# Variants of a minibinder against a Cohnella Calx-beta domain-containing protein

The target is a Calx-beta domain-containing protein from Cohnella, possibly a single domain of it.

Target sequence: MRRSILGFAFSSLIYILLTGCNPEPQVKSSDIDQIKIELIETSIMPQGIAYSLKLKNLSQFTIAQNNVYISYPIKTSTGSMSNPFKIEAKNNKLQIGSEEEIILAAFAPIEIYEGNPKLDTENFYVEIVGYIEELKETRRFQKIGGLEFFK

Starting binder sequence: MKLSEEQKLELLEMAEEALDAYLEKKGLDGVDSVYIVRVRVNEDGSVDIAPSLDESGVFLGVPENTYRFMFRRKAV

In silico complex, binder last:
């Protein structure tokens, strides 16, 4: 009877250890697509345009660090191209866990766009640059596009 | 390496030229699409330019010395 009890405890320990080992999930582009950014409010003022944005991390991963930018695309005869002139959106939180959301604030001074009809201020681009889980180059991601890319 | 605004505009011009050459070679001028041009600035100041077809706008494993310019092109 004592041998049966000891064997039972040993088997239970093995099952507990084996069920605790899960492979770490790989990050995919579809995971980055779960990072949502939406426009909450636009305020046009004499000195420029203020934007309020909401970032929702609907991915399974923590965003360890991020920077968010707005830019006005440059209109061309063939369409448009991204503008290397970017406006950083301010946020209060560097680390964004799964299912968390933050509010971002950006301000475009009037000098950026006034008198320049080449700039598309209506269809601005959003860019996020960040790190998934760890601050290393292989975990660095970028996404850029119009608001429709972030729905 | 920190680039001036003028240098960034030069990279954008190079990216546009590379995209135009790529589209002509591929025969894609008549297609509504979004393109990304990757520009890598090497330590010696040389520049590697790689246009790519329409993607989700997502990049993983992105080196910090690499710039990405998005181009929207309209069908003729």

Nothing here has been assayed: all structures and effects on binding are a model's predictions.

## 1. M70L

Problem: Would the binder variant M70L be a stronger or a weaker candidate than the starting design?

Solution: Neither; the two are predicted to be about equivalent. Leucine keeps this strand residue's backbone hydrogen bonds to target S82 and its packing against target Y125 and I144. It no longer reaches target G145 and F149, and binder E64 loses a hydrogen bond to target Y131, apparently at little net cost. The starting design remains the incumbent, meaning the best so far, on which each variant is built.

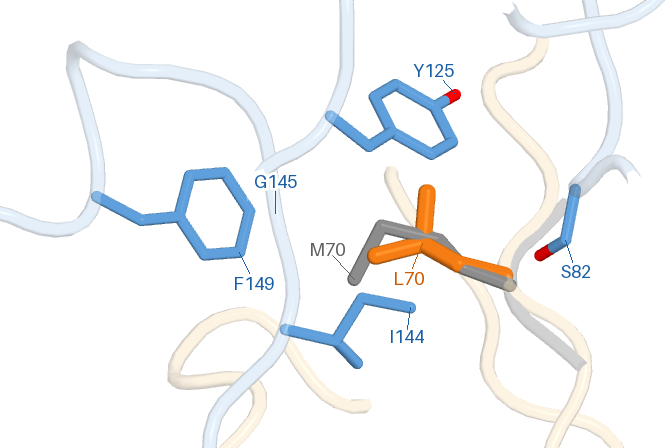
M70L among target S82, Y125, I144, G145 and F149, with the old side chain gray, the new one orange and target residues blue. Each close-up shows one of several predicted models, with close polar atoms joined by dashes; the description keeps to bonds found in a majority of the models.

## 2. L23I+R72N

Problem: Does L23I+R72N make the binder less effective?

Solution: No, it is predicted to be more effective. Binder position 23, in the helix, has no lasting target contact before or after. N72 gives up arginine's salt bridge to target E148 but still hydrogen-bonds to target Y125 and the S80 backbone. Binder L60 and F69 gain contacts with target F141 and S82, respectively. The salt bridge seems dispensable, though neither edit can be credited alone. Both carry forward in the new incumbent.

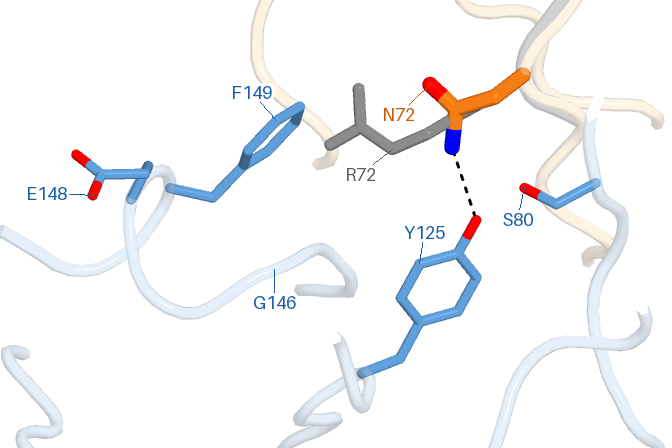
R72N beside target S80, Y125 and E148.

## 3. E16W

Problem: The E16W variant and the incumbent bind the target about equally. True or false?

Solution: False; the variant is predicted to bind far worse. On the binder helix, E16 only grazes target M81, whereas tryptophan rests against both M81 and target T76. The added contact does not explain the decline.

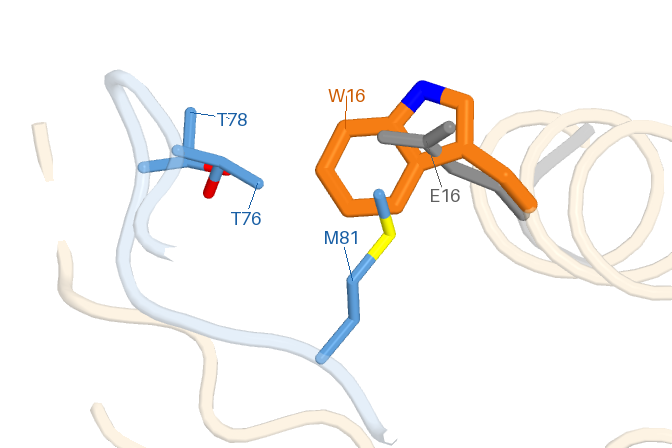
E16W near target T76, T78 and M81.

## 4. L12H+N72Y

Problem: Could you say whether L12H+N72Y is favourable for binding?

Solution: It is highly unfavourable in the model, which cannot place the variant reliably. In the incumbent, L12 lies against target M81 and P84, and N72 hydrogen-bonds to target S80 and Y125. A polar histidine may suit that nonpolar patch poorly, or tyrosine may be too bulky at 72; the effects cannot be separated.

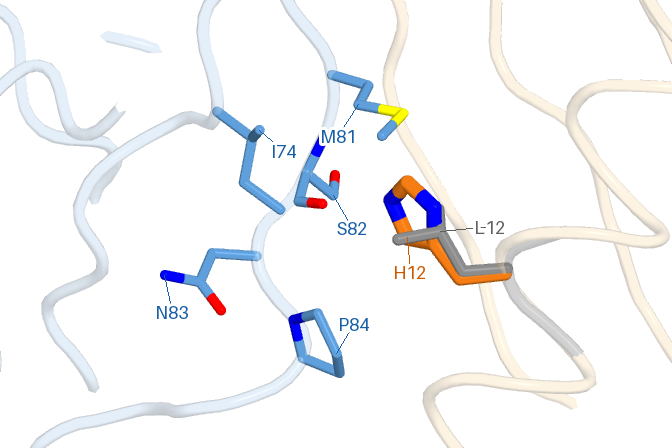
L12H, with the variant laid onto the earlier design's pose, near target I74, M81 and P84.

## 5. E5L

Problem: Would E5L make a stronger or a weaker candidate?

Solution: Neither; its predicted binding is about the same. Near the start of the binder helix, E5 touches target F85, and leucine adds target P84. The extra nonpolar contact brings no evident benefit, so the incumbent keeps E5.

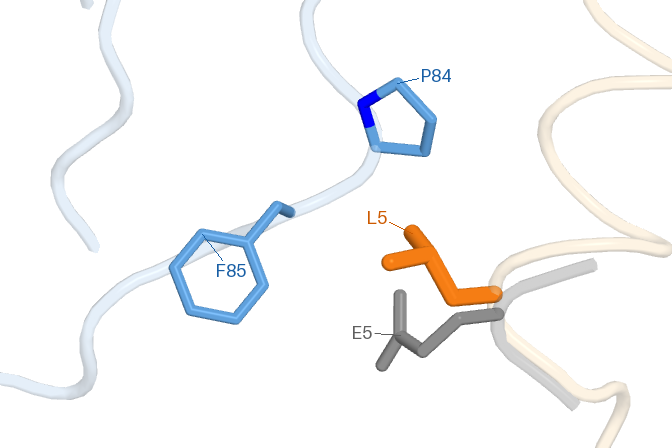
E5L beside target P84 and F85.

## 6. L60E

Problem: Does L60E leave the binder less effective at binding the target?

Solution: Yes, far less effective, the model predicts. From its binder strand, L60 reaches target V27, K28, I32 and F141; glutamate retains only V27. Binder V62 also loses a backbone hydrogen bond to target R140 and contact with F141, while binder P63 parts from target E137. A charge in this largely hydrophobic site probably unsettles the adjoining loop.

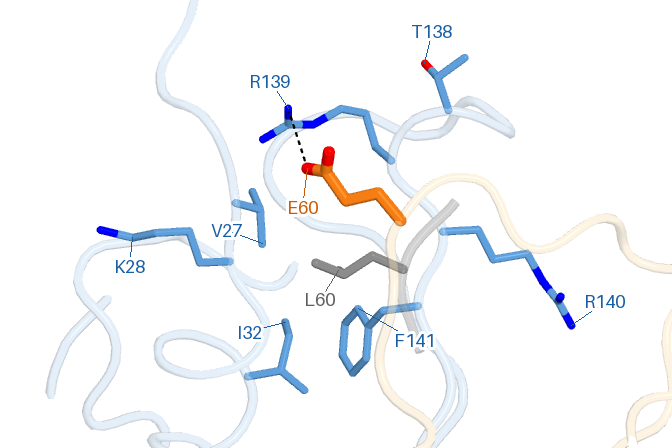
L60E among target V27, K28, I32, R140 and F141.

## 7. L12F+E16N

Problem: True or false: L12F+E16N binds about as well as the incumbent?

Solution: False; its computed binding is much worse. In the binder helix, F12 adds target I74 to leucine's partners, M81 and P84, while position 16 still only brushes M81. However, binder K8, L60 and F69 lose their respective contacts with target P84, F141 and S82. The larger ring may disturb the wider fit, though E16N could also contribute.

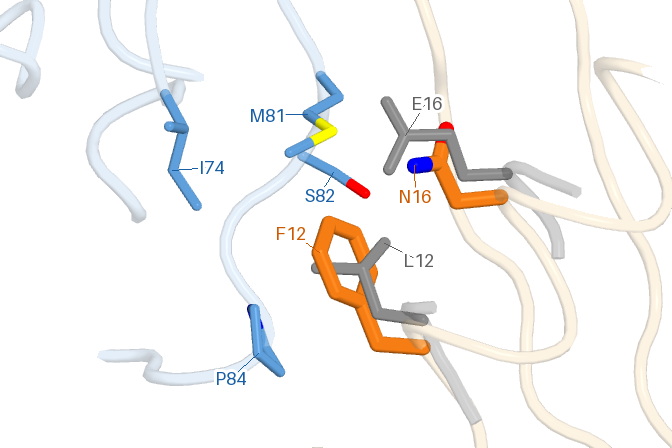
L12F+E16N near target I74, M81, S82 and P84.

## 8. L9M+L60F

Problem: May I ask whether L9M+L60F is a favourable change?

Solution: No, it is predicted to be unfavourable. Binder M9, in the helix, keeps target P84 and adds F85. Binder F60 exchanges target K28 for I132 and R139 while holding V27, I32 and F141. Both residues stay hydrophobic and touch more of the target, so the contacts neither explain the setback nor single out an edit.

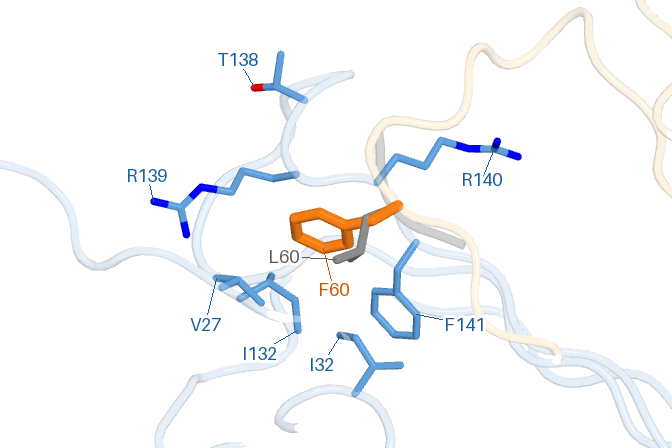
L60F among target V27, I32, I132, R139 and F141.

## 9. G57S+F71V

Problem: Is G57S+F71V a stronger or a weaker candidate than the incumbent?

Solution: Much weaker, by prediction. In a binder loop, G57 forms a backbone hydrogen bond with target I144; serine loses it and touches target F149 instead. Binder V71 still meets target M81. Binder N72 gains a hydrogen bond to target S80, but binder L9 and F69 lose target P84 and S82. The loop may need glycine's flexibility, although the smaller side chain at 71 could matter too.

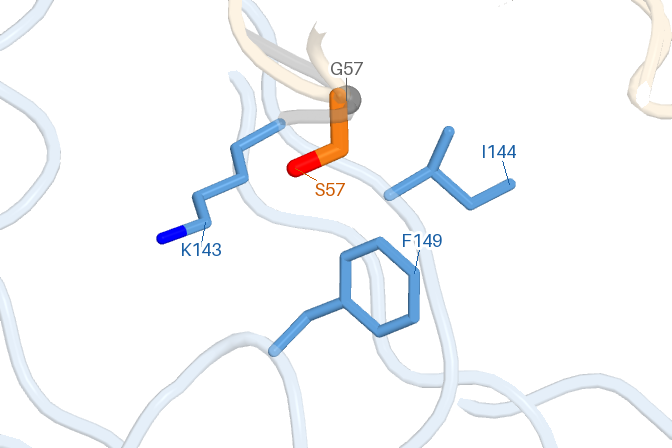
G57S beside target K143, I144 and F149.

## 10. L60Y+F71L

Problem: Does L60Y+F71L render the binder less effective?

Solution: Yes, it is expected to be far less effective. No dependable bound arrangement emerges, so new contacts cannot be assigned. Tyrosine may bring too much bulk and polarity to the site L60 occupies among target V27, I32 and F141. Replacing binder F71, which lies against target M81, may share the blame.

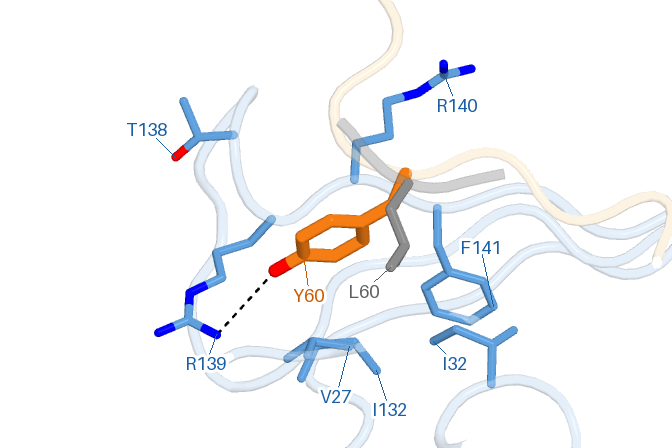
L60Y near target V27, I32, I132 and F141.

## 11. F69S

Problem: The claim is that F69S and the incumbent bind about equally. Is it true?

Solution: No; predicted binding is far worse, and the variant's placement is uncertain. Binder F69 rests against target S82, next to the backbone pairing made by binder M70. Exchanging a large ring for a small polar group may remove support for this strand, at the interface or within the binder.

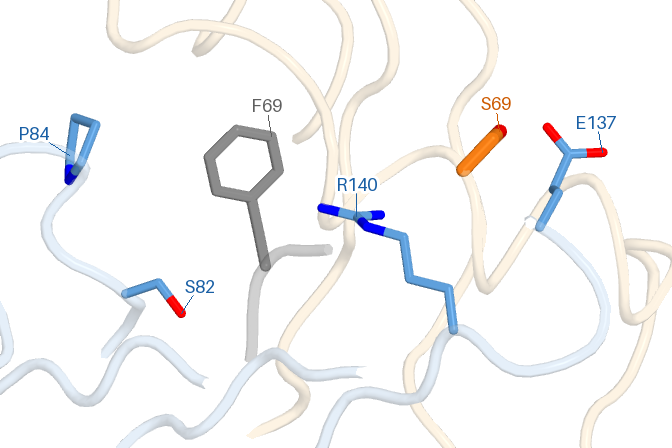
F69S, with the variant laid onto the earlier design's pose, near target S82, P84, E137 and R140.

## 12. M70P

Problem: Could you tell me whether M70P favours binding?

Solution: No, it is predicted to be very unfavourable. Binder M70 hydrogen-bonds through its backbone to target S82 and nestles among target Y125, I144, G145 and F149; proline holds none of these. The binder shifts, its helix trading contacts with target M81 and P84 for F85 and T78. Proline lacks a backbone NH and fits strands poorly, which probably explains why it fails where leucine is tolerated.

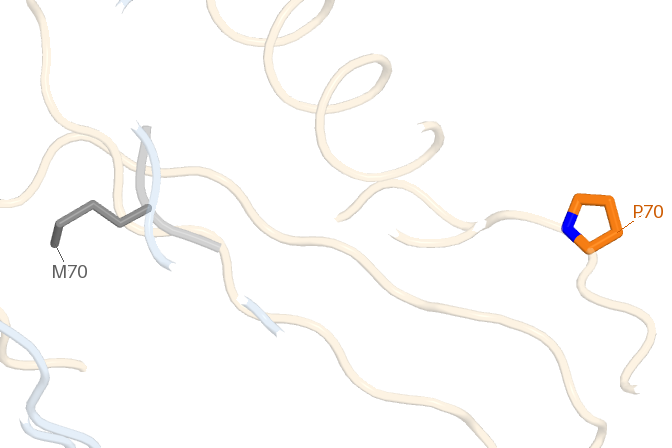
M70P, with the old binder laid onto the new pose and no target residue close enough to draw.

## 13. F59K+R73E

Problem: Would F59K+R73E be a stronger or a weaker candidate?

Solution: Far weaker in the model, which finds no convincing complex. In the incumbent, F59 pairs its backbone with target Q142, and R73 both lies against and hydrogen-bonds to target T78. Losing the aromatic ring may destabilize one binder strand, or the charge reversal may upset the other; the cause stays open.

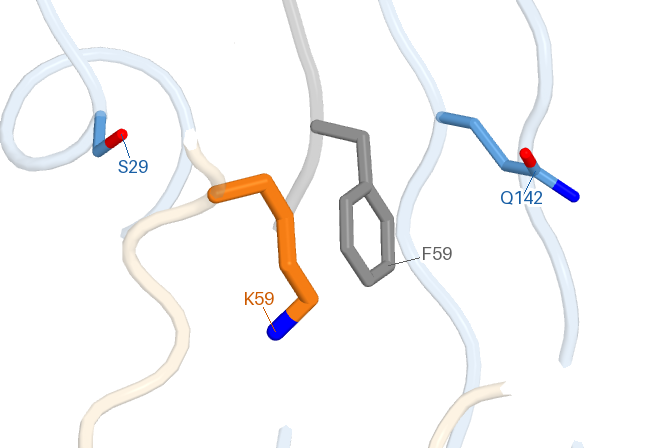
F59K, with the variant laid onto the earlier design's pose, near target S29 and Q142.

## 14. L12M

Problem: Is the binder less effective with L12M?

Solution: Yes, its predicted binding falls sharply. Methionine touches target M81 and P84 as leucine does, and only the contact between binder F69 and target S82 disappears. That hardly explains so large a drop, though leucine's compact, branched shape may matter, since the variants with histidine or phenylalanine here also fare badly.

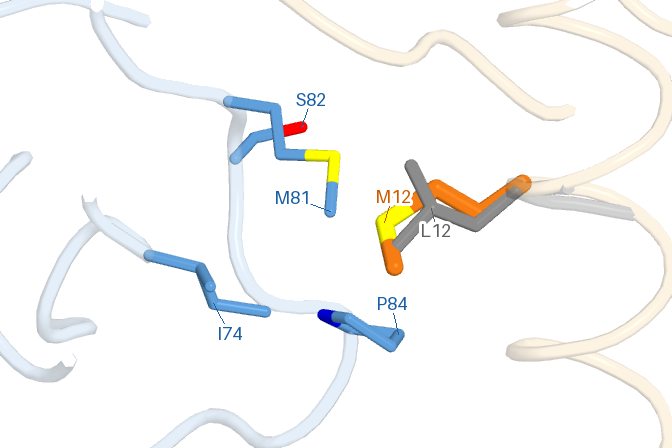
L12M beside target I74, M81, S82 and P84.

## 15. E64V

Problem: E64V leaves binding about unchanged. True or false?

Solution: False; modelled binding is worse. In a binder loop, E64 hydrogen-bonds to target Y131 and lies against target R140. Valine keeps the packing but cannot form the bond. A carboxylate plausibly suits this spot, between a hydroxyl and a positive charge.

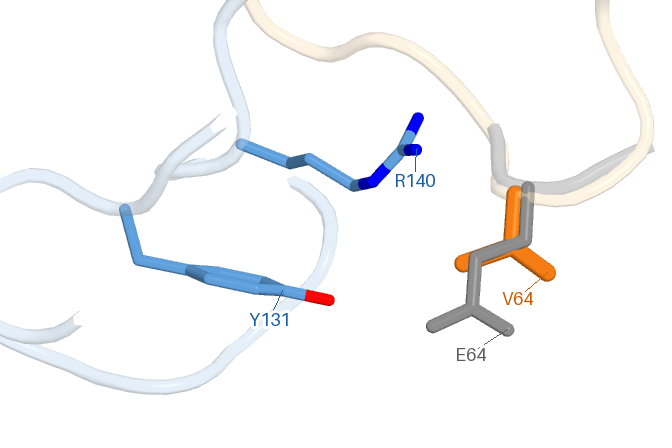
E64V beside target Y131 and R140.

## 16. G57F

Problem: Would you say that G57F is a favourable edit?

Solution: No, the prediction is unfavourable. Phenylalanine loses glycine's backbone hydrogen bond to target I144 and only skims target Q142. Binder M70 also loses target F149, and binder N72 its hydrogen bond to target Y125. Serine forfeits the same I144 bond, suggesting that this loop needs glycine's small size or backbone freedom.

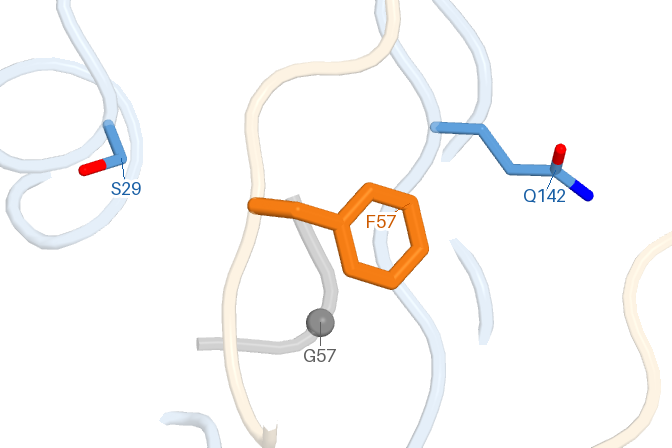
G57F, with the old binder laid onto the new pose, near target S29 and Q142.

## 17. V58S

Problem: Would V58S give a stronger or a weaker candidate?

Solution: Stronger, the model suggests. On its binder strand, V58 lies against target S29, I32 and K143. Serine keeps I32 and hydrogen-bonds to target D33 and K143, charged groups that likely suit a hydroxyl better than a methyl. Binder S56 gains a backbone hydrogen bond to K143, binder L60 trades target F141 for S29 and R139, and binder M70 loses target I144. This variant becomes the incumbent.

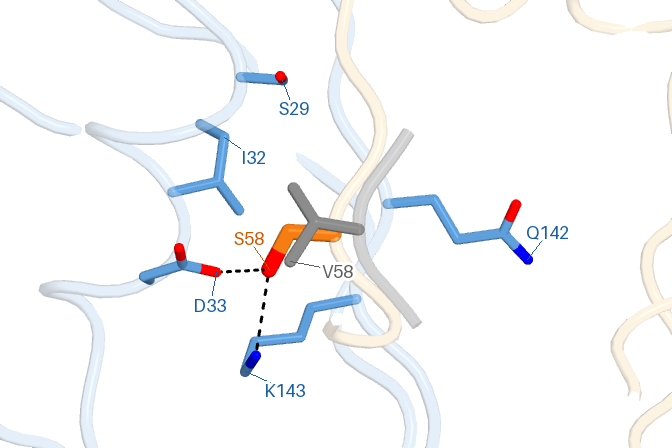
V58S among target S29, I32, D33 and K143.

## 18. K8R+E64Y

Problem: Does K8R+E64Y reduce the binder's effectiveness?

Solution: Yes, predicted binding is weaker. Binder K8 rests on target P84, which arginine scarcely reaches. Binder Y64 keeps glutamate's contacts, adding packing on target Y131 and a backbone hydrogen bond to target E137. Yet binder S56 and S58 lose their hydrogen bonds to target K143, and binder P63 loses E137. Those losses, or the missing negative charge, may outweigh the gains; neither edit is tested alone.

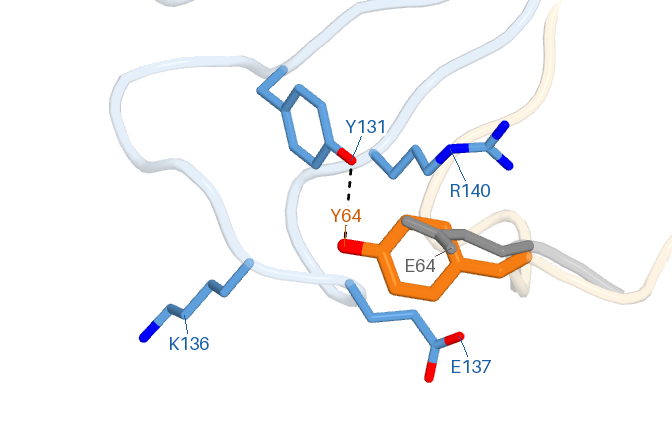
E64Y near target Y131, K136, E137 and R140.

## 19. V62I+M70F

Problem: True or false: V62I+M70F and the incumbent bind about equally?

Solution: False; the variant is computed to bind far worse. Binder loop residue I62 keeps valine's contacts and adds target Q142. Binder F70 stays bonded to target S82 but exchanges target Y125, G145 and F149 for I144. Hydrogen bonds from binder S56 and S58 to target K143, and from binder P63 to target R140, disappear. A rigid ring may fit position 70 less well than methionine or leucine, though V62I could contribute.

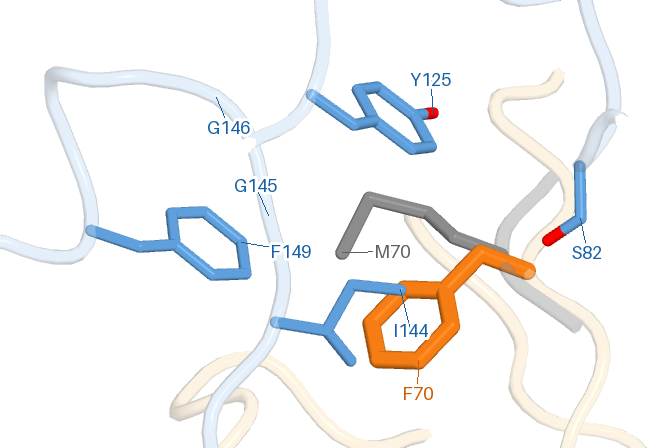
M70F among target S82, Y125, I144, G145 and F149.

## What does this target want from a binder?

The best design carries L23I+V58S+R72N. It is predicted to bind far better than the start, with a confidently modelled interface.

Final binder sequence: MKLSEEQKLELLEMAEEALDAYIEKKGLDGVDSVYIVRVRVNEDGSVDIAPSLDESGSFLGVPENTYRFMFNRKAV

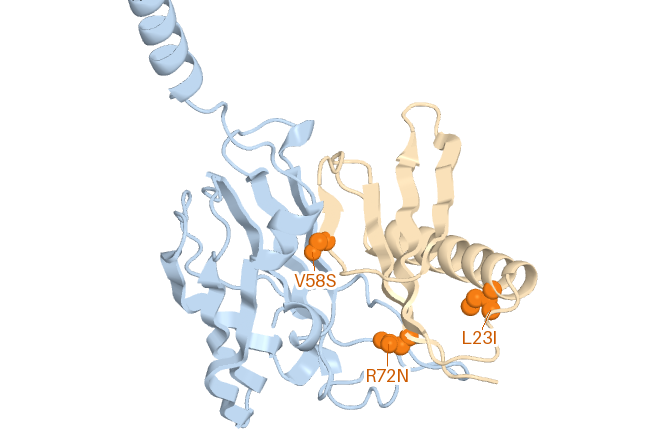
The whole final complex, with the target pale blue, the binder pale orange and side chains that differ from the start as orange spheres.

The predictions favour backbone pairing along two stretches: binder G57, F59, G61 and V62 with target I144, Q142 and R140, and binder M70, N72 and K74 with target S82, S80 and T78.

Around that framework, they favour medium-sized hydrophobic side chains on the binder: leucine at 12 against target M81, leucine at 60 beside target V27, and methionine or leucine at 70 against target Y125. Binder K8 and L9 cover target P84, and F69 is best kept against target S82. Polar partners are preferred elsewhere: binder S58 for target D33 and K143, and binder E64 for target Y131. Asparagine serves at 72 without a salt bridge, though it appears only together with L23I.

The predictions argue against replacing binder G57, and against methionine at 12, tryptophan at 16, glutamate at 60, valine at 64, serine at 69 or proline at 70. Aromatic replacements at 12, 60 and 70 also look unpromising, although each comes with a second edit. Larger side chains often touch more of this target without improving predicted binding, so matching each site's size and polarity appears to count for more than adding contact.